The target is phosphatidylinositol 4-kinase gamma 6 (PI4KG6) from Arabidopsis thaliana.

Target sequence: GVEPIPVNGGLGGAYYFRDEKGQSVAIVKPTDEEPFAPNNPKGFVGKALGQPGLKPSVRVGETGFREVAAYLLDYDHFANVPPTALVKITHSVFNVNDGMDGNKSREKKKLVSSKIASFQKFVPHDFDASDHGTSSFPVASVHRIGILDIRILNTDRHGGNLLVKKLDDGGVGRFGQVELIPIDHGLCLPETLEDPYFEWIHWPQASIPFSEEELDYIQSLDPVKDCEMLRRELPMIREACLRVLVLCTVFLKEAAVFGLCLAEIGEMMTREFRAGEEEPSELEMLCIEAKRLTTEQDVLSP

Starting nanobody sequence: EVQLVESGGGLVQPGGSLTLSCAASGFTVSSNYLAWYRQAPGKKRELVAGIYSGGSTVYMDSVKGRFTISRDNAKNSVYLQMNSLRAEDTAVYYCAAGYSWDSLYEQGFDYWGQGTLVTVSS

Folding the sequences together gives this model.
Amino acid sequence: GVEPIPVNGGLGGAYYFRDEKGQSVAIVKPTDEEPFAPNNPKGFVGKALGQPGLKPSVRVGETGFREVAAYLLDYDHFANVPPTALVKITHSVFNVNDGMDGNKSREKKKLVSSKIASFQKFVPHDFDASDHGTSSFPVASVHRIGILDIRILNTDRHGGNLLVKKLDDGGVGRFGQVELIPIDHGLCLPETLEDPYFEWIHWPQASIPFSEEELDYIQSLDPVKDCEMLRRELPMIREACLRVLVLCTVFLKEAAVFGLCLAEIGEMMTREFRAGEEEPSELEMLCIEAKRLTTEQDVLSP
Amino acid sequence: EVQLVESGGGLVQPGGSLTLSCAASGFTVSSNYLAWYRQAPGKKRELVAGIYSGGSTVYMDSVKGRFTISRDNAKNSVYLQMNSLRAEDTAVYYCAAGYSWDSLYEQGFDYWGQGTLVTVSS
């Protein structure tokens, strides 16, 4: 078919796969072309797969299963994450750096390589949120994306990874009717609690209380079932990632019942910077105290 | 430096049992990926069983129900319990380890042991 096009932006390898008419249908990101990975096509090499990466708690070569996890956790397409899967693809367009295979006698002319990659449906869009005023974003869309971001402790939810698609409602798109599409979930589900990045904390929509529908969705979440599903669908996922998912989901459920809005919950999860030092978030402090009480209970218990 | 040392191979009669052990050093079994492969004379090396970081397991069809992969985090070791052994299970068995989930799917682990011979014969 039509030749895939390498993506020029970003730090890792990514490719638009196109249909017979030349229209993009998927974006493909090979796991060994991530930042610091051995076959990174943009010069950001130097680490082996499974070593600490751009964020220490997200290992090199492991952003692809995180992309898939975000999609799988998005029950009923609540946050509107595009369909995503891990696939094995063979294609000559994929990058192979000299010496990557470790084989001393491999032919340099062989351009066909098989790789594990995330394969995500391409969603046509007009802007990303960094290039668009936020006041027109639907409250429900911001809330739904924020709920997902909290559950997965997204460390990278900036405007550049929220796609904006104008809705053509009878040719009058200037009402600010937009569809938001969250992408780039490769830095979610860190192996430890980390400082998340939720740009939406400061958006007016995040200060509006959750709707009844949103509260019902939150209360229906079951982190044990989430983990069982992820172990089944993504057997390579690390238990440390699953523990973070459980913790953040339990926190979200308790905070929502208590009556906190999206912004308040996000603030409690975010670290503060004081006097040149980063301080633990309120969530981290709660976890430290809970761990202390559990250990003290075990020692003092019969 | 990662080292994997297999033990427990030997001669066994059909229907018998063996337990293979793989002691790891320089590599933490509880947070990473391990597998057993085997290679019979004149055949390609094949995946027998694998265990992911989270404890999920995978088995080749011909050994399901007969073989069990497990790990002991305290001893930093991985085991393969082989029951109801058949002549076709005769092979050199290799312990393999990797830091990346791709190793299980690609069958291209970074680290390998020297192998231990299992012979199933009357």

All structures and changes in binding described here are computed predictions, not measurements.

In the first round, Tyr33Gly/Ser100Ala/Asp102Ile is predicted to be binding-neutral. It strips an aromatic ring from the binder's CDR1 loop, and a hydroxyl and a charge from CDR3. Neither the variant nor the starting design settles into a reliable pose, so there are no contacts to compare. The starting design remains the parent, the best design so far.

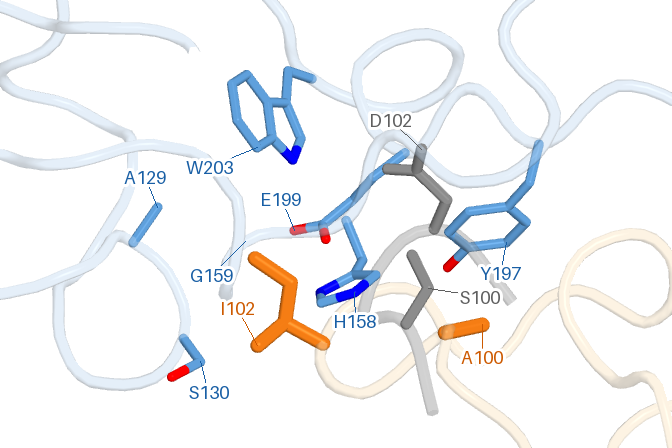
Asp102Ile and Ser100Ala near target His158, Tyr197, Glu199 and Trp203, with the old binder laid onto the new pose, old side chains gray, new ones orange and target residues blue. Here and below, any dashes link polar atoms that lie close in one sampled model; the text goes by what most predictions agree on, which may be fewer bonds.

With Ser31Glu/Asn32Asp/Gln107Leu in place, the binder matches the parent's poor predicted binding. Two acids in CDR1 and a hydrophobic side chain in CDR3 still leave it without a defined site, and the mutations are dropped.

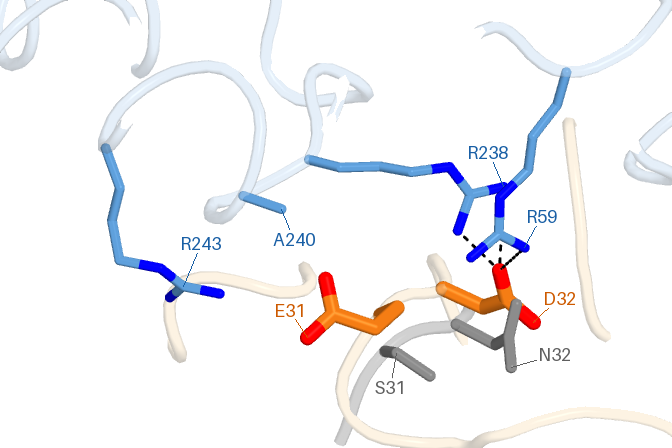
Ser31Glu and Asn32Asp with target Arg59, Arg238, Ala240 and Arg243.

The third round concerns Ser31Asp/Asn32Asp/Gln107Glu: predicted binding holds at the same poor level. All three new side chains are acidic, yet no dependable pose emerges, and the parent stays.

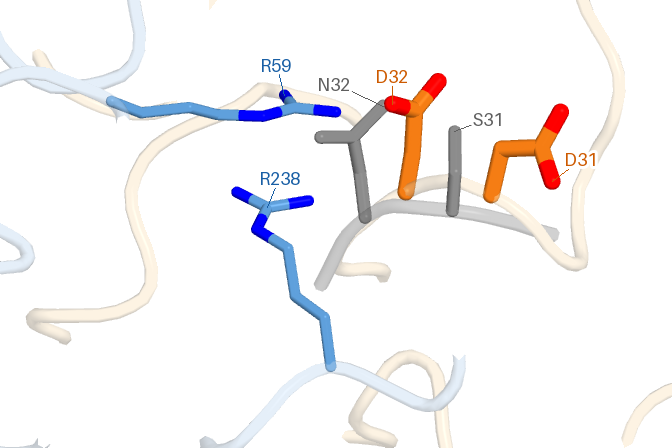
Ser31Asp and Asn32Asp with target Arg59 and Arg238.

Ser31Glu/Asn32Asp/Asp102Glu, in the fourth round, is a large gain for predicted binding, and the binder now has a defined site. In CDR1, Asp32 forms salt bridges with target Arg59 and Arg238, while Glu31 hydrogen-bonds to Arg238 through its backbone. In CDR3, Glu102 hydrogen-bonds to target Thr31 and rests against Ile116.

A carboxylate suits the pair of arginines, but the same CDR1 mutations did not suffice in the second round. Glutamate's extra reach at 102 may make the difference, although that earlier variant also carried Leu107, so no single mutation can take the credit. All three pass into the new parent.

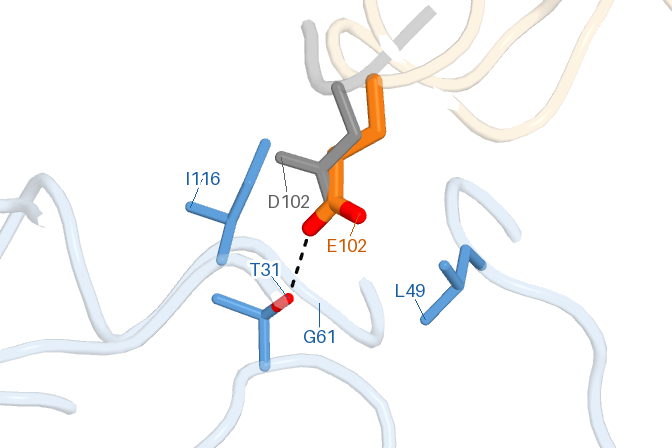
Asp102Glu with target Thr31, Leu49, Gly61 and Ile116.

With Ala97Arg/Glu102Asp/Gln107Glu in place, the binder is predicted to underperform the parent. Neither Ala97 nor Gln107 in CDR3 has a lasting target contact to lose, whereas shortening Glu102 may pull it away from target Thr31 and Ile116. The pose becomes uncertain, and the variant is set aside.

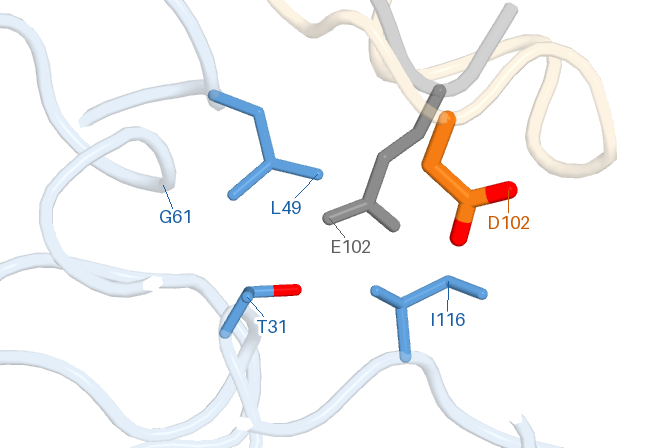
Glu102Asp with target Thr31, Leu49, Gly61 and Ile116.

The sixth round turns to Ser100Thr/Glu102Asp/Gln107Glu: modelled binding worsens sharply. The parent's Ser100 lies against target Leu49, where threonine's added methyl group could be awkward. The variant has no reliable pose in which to check this, and the other two mutations could equally be responsible. None is kept.

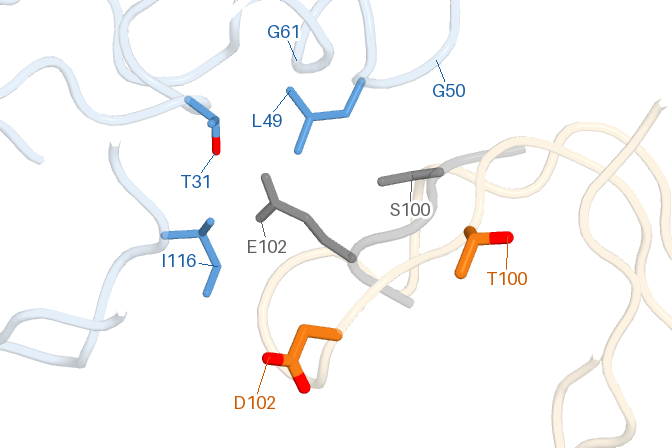
Glu102Asp and Ser100Thr with target Thr31, Leu49, Gly50, Gly61 and Ile116.

Tyr52Phe/Glu102Asp/Gln107Glu is a large loss for predicted binding. In the parent, Tyr52 of CDR2 sits against target Pro235 and Met236. Phenylalanine keeps the ring and gives up only the hydroxyl, yet the binder can no longer be placed with confidence. The hydroxyl's role cannot be separated from the CDR3 changes, and the parent stands.

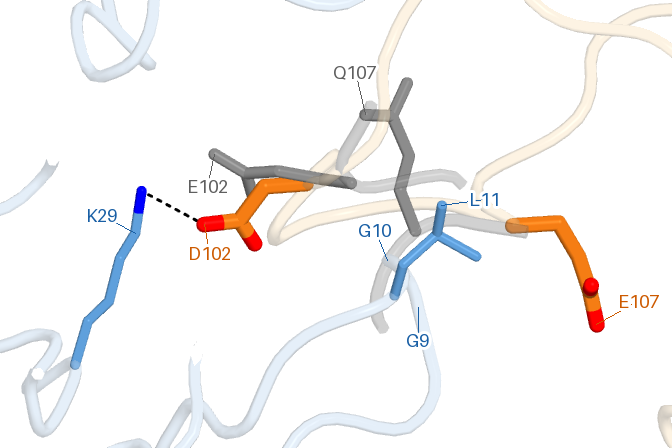
Glu102Asp and Gln107Glu near target Gly9, Gly10, Leu11 and Lys29, with the old binder laid onto the new pose.

Carrying Gly98Pro/Glu102Asp/Gln107Glu, the binder is predicted to fall far short of the parent. Its Gly98 has no persistent target contact, but proline restricts the backbone and could reshape CDR3. Again the pose is lost and the variant discarded. The fifth to eighth rounds all share Glu102Asp/Gln107Glu, which casts suspicion on that pair.

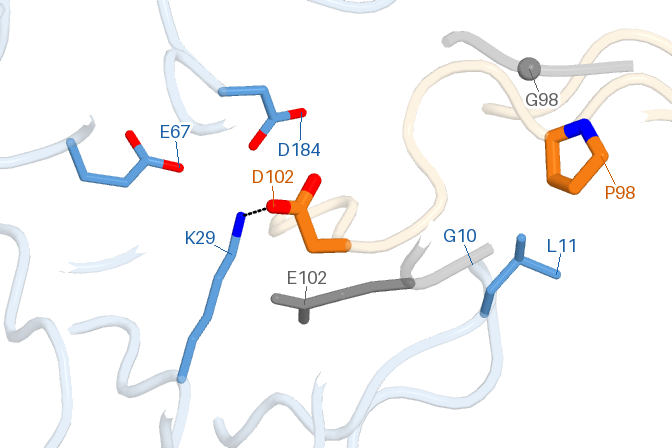
Glu102Asp and Gly98Pro near target Gly10, Leu11, Lys29, Glu67 and Asp184, with the old binder laid onto the new pose.

The ninth round brings Val58Thr/Met60Ala/Glu102Thr/Glu106Tyr/Gln107Glu: predicted binding improves. Where the binder's Glu106 only grazed target Lys88 and Ser114, Tyr106 lies against Lys115 and Ile116 and hydrogen-bonds to the Ile116 backbone. Tyrosine plausibly suits this strand because it can both cover nonpolar side-chain carbons and form a hydrogen bond. Thr102 gives up glutamate's hydrogen bond and merely brushes target Thr31 and Leu49, while the binder's Trp101 gains contact with Thr31.

Binder positions 58 in CDR2, 60 in the framework and 107 have no stable target contact before or after. All five mutations enter the parent, their separate contributions unknown. Since Glu107 is tolerated here, Asp102 becomes the likelier cause of the preceding losses.

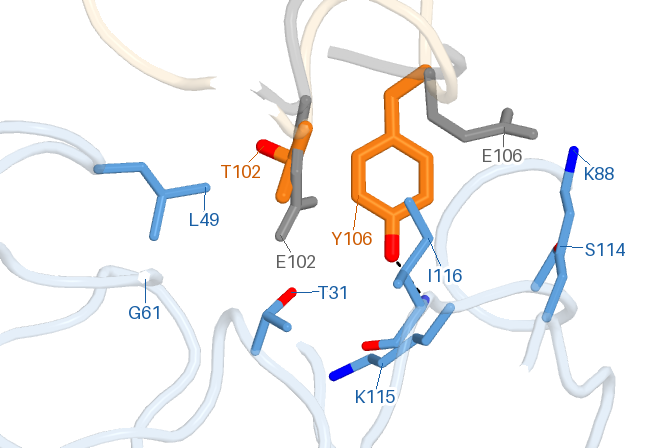
Glu106Tyr and Glu102Thr with target Thr31, Leu49, Lys88, Ser114, Lys115 and Ile116.

With Thr28Glu/Glu107Gly/Gly108Ser in place, the binder outperforms the parent in the prediction and replaces it. CDR1 gains an acid, while CDR3 loses one and has its glycine shifted by a position. None of these residues engages the target consistently in either design, so the contacts do not explain the gain.

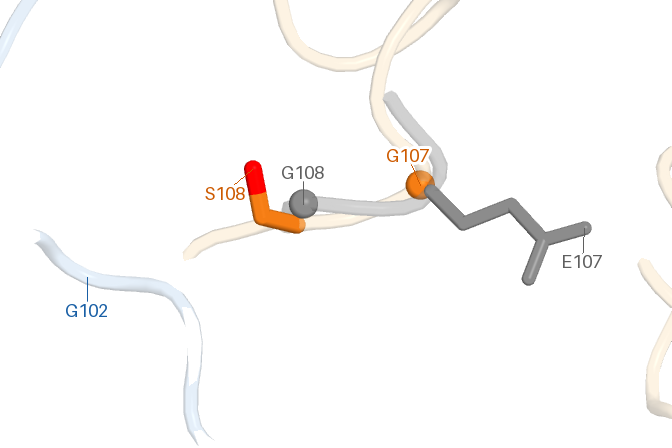
Glu107Gly and Gly108Ser with target Gly102.

Glu31Asp, alone in the eleventh round, is a loss for predicted binding. Its backbone hydrogen bond to target Arg238 survives, but the binder's Asp32 loses its salt bridge to Arg59, and Tyr99 loses contact with target Gly50. Binder Lys44 also comes close to the like charge of target Lys110. A new salt bridge from binder Arg45 to target Glu107 and new packing of Tyr106 against target Leu111 do not appear to compensate. The shorter acid seems to shift the wider fit in this setting, and Glu31 stays.

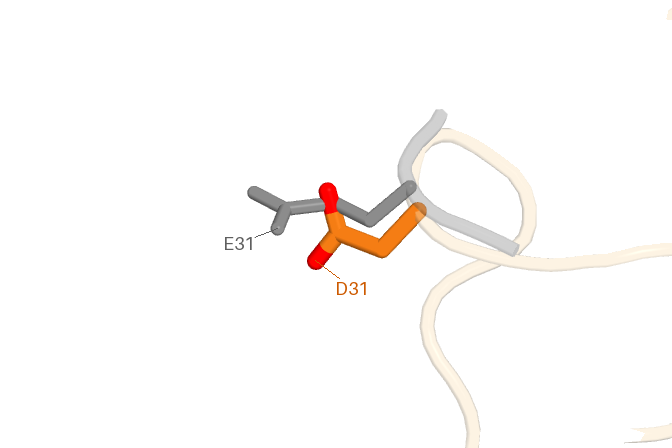
Glu31Asp, with no target residue near enough to be drawn.

The twelfth round examines Glu31Asp/Leu104Phe: computed binding holds about level. Asp31 again keeps the backbone bond to target Arg238, and neither leucine nor phenylalanine at 104 in CDR3 has a regular target partner. The binder's Tyr105 gains packing against target Ser114 and hydrogen bonds to the backbones of Ser114 and Lys115, while Tyr106 loses its packing against Ile116. Comparison with the previous round suggests that Phe104 indirectly offsets the cost of Asp31. The parent is unchanged.

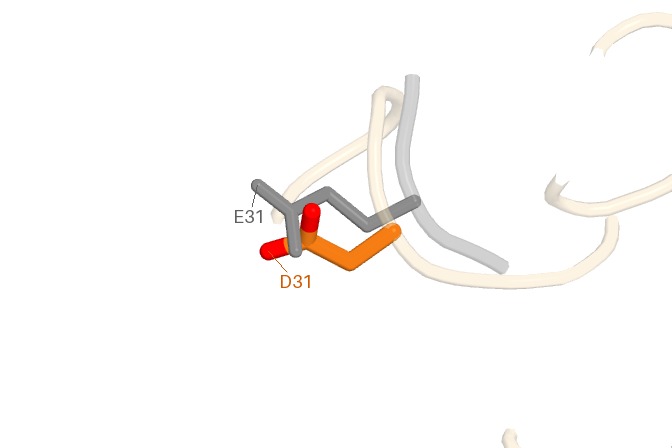
Glu31Asp in the double mutant, with no target residue within drawing distance.

Tyr52Leu/Thr102Val is a large loss for predicted binding and leaves no trustworthy pose. Leucine removes the ring that rests on target Pro235 and Met236. Valine keeps threonine's shape but removes its hydroxyl, at a position that lightly touches target Thr31, Leu49 and Gly61. Either the ring or the polar group may matter, and both are retained in the parent.

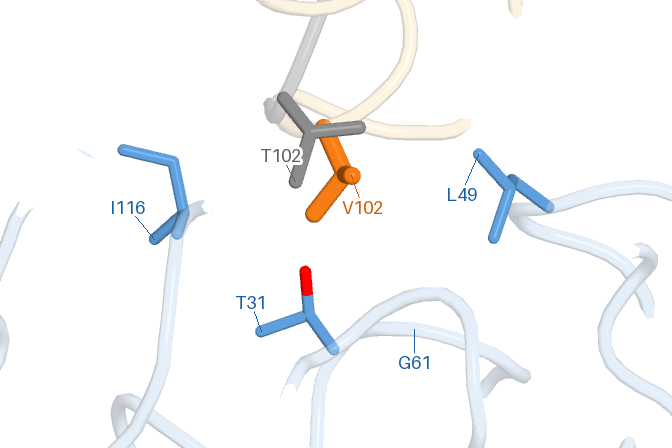
Thr102Val with target Thr31, Leu49, Gly61 and Ile116.

With Thr58Arg/Leu104Phe in place, the binder is predicted to outperform the parent, and both mutations are kept. Neither position holds a target contact before or after, so direct interactions offer no explanation. A benefit from Phe104 would agree with the twelfth round, but its share cannot be separated here from that of Arg58.

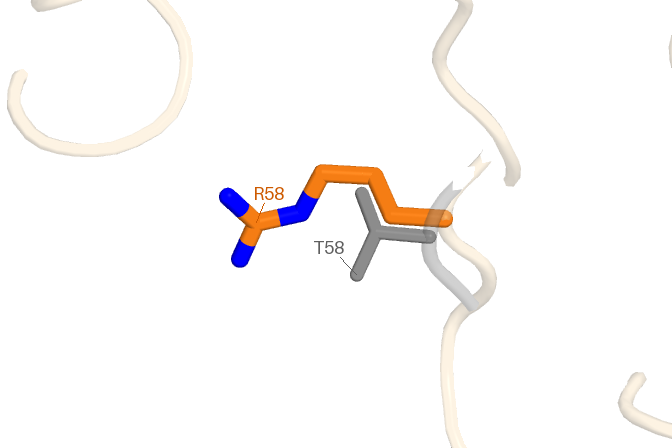
Thr58Arg, with no target residue close enough to appear.

The fifteenth round concerns Tyr52Met: predicted binding worsens. Methionine still lies against target Pro235 and Met236, and the binder's Trp101 even adds a contact with target Glu62. A flexible chain may cover this nonpolar patch less well than a flat, rigid ring, despite touching the same residues. Tyr52 stays.

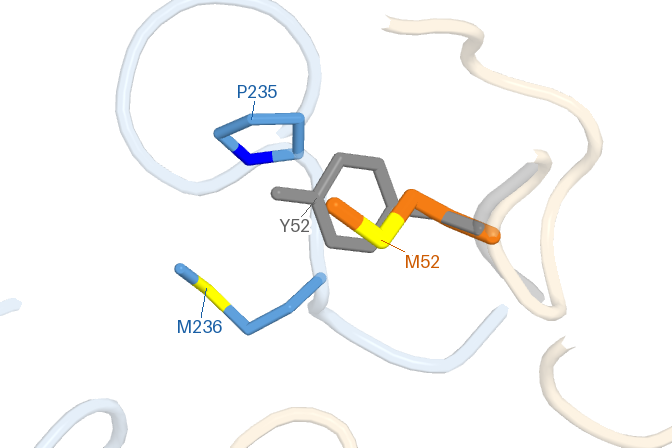
Tyr52Met with target Pro235 and Met236.

The best design is therefore that of the fourteenth round, which differs from the start by Thr28Glu/Ser31Glu/Asn32Asp/Val58Arg/Met60Ala/Asp102Thr/Leu104Phe/Glu106Tyr/Gln107Gly/Gly108Ser. It is predicted to bind far better than the starting design, although confidence in its modelled interface is only moderate.

Final sequence: EVQLVESGGGLVQPGGSLTLSCAASGFEVSEDYLAWYRQAPGKKRELVAGIYSGGSTRYADSVKGRFTISRDNAKNSVYLQMNSLRAEDTAVYYCAAGYSWTSFYYGSFDYWGQGTLVTVSS

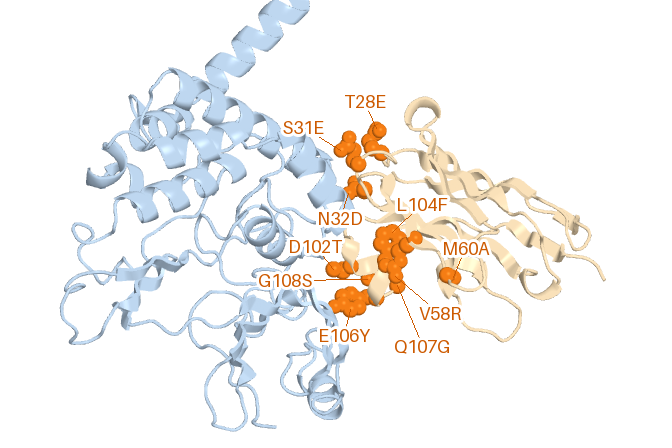
The whole final complex, with the target pale blue, the binder pale orange and side chains that differ from the start as orange spheres.

The predictions favor a binder that meets this target's arginines with an acid and its nonpolar patches with aromatic rings. In CDR1, Asp32 bridges target Arg59 and Arg238. Arg238 is further held by the backbones of the binder's Glu31 and Tyr99 and by packing from Tyr33, which also hydrogen-bonds to the backbone of target Met236. Glutamate is preferred to aspartate at 31. In CDR2, tyrosine is preferred to methionine at 52, where it covers target Pro235 and Met236, with binder Ser56 also against Pro235.

In CDR3, Trp101, never varied, spans target Thr31, Phe65, Leu86, Ile116 and Met236 and hydrogen-bonds to the Gly61 backbone. The binder's Tyr99 and Ser100 meet target Gly50 and Leu49, while its Tyr105 and Tyr106 lie on the strand around Ile116. Binder position 102 appears to suit threonine or glutamate. The changes to avoid are shortening Glu31 on its own, removing the ring at 52 and, more tentatively, placing aspartate, valine or isoleucine at 102, each seen only in designs without a reliable pose but never tested in isolation.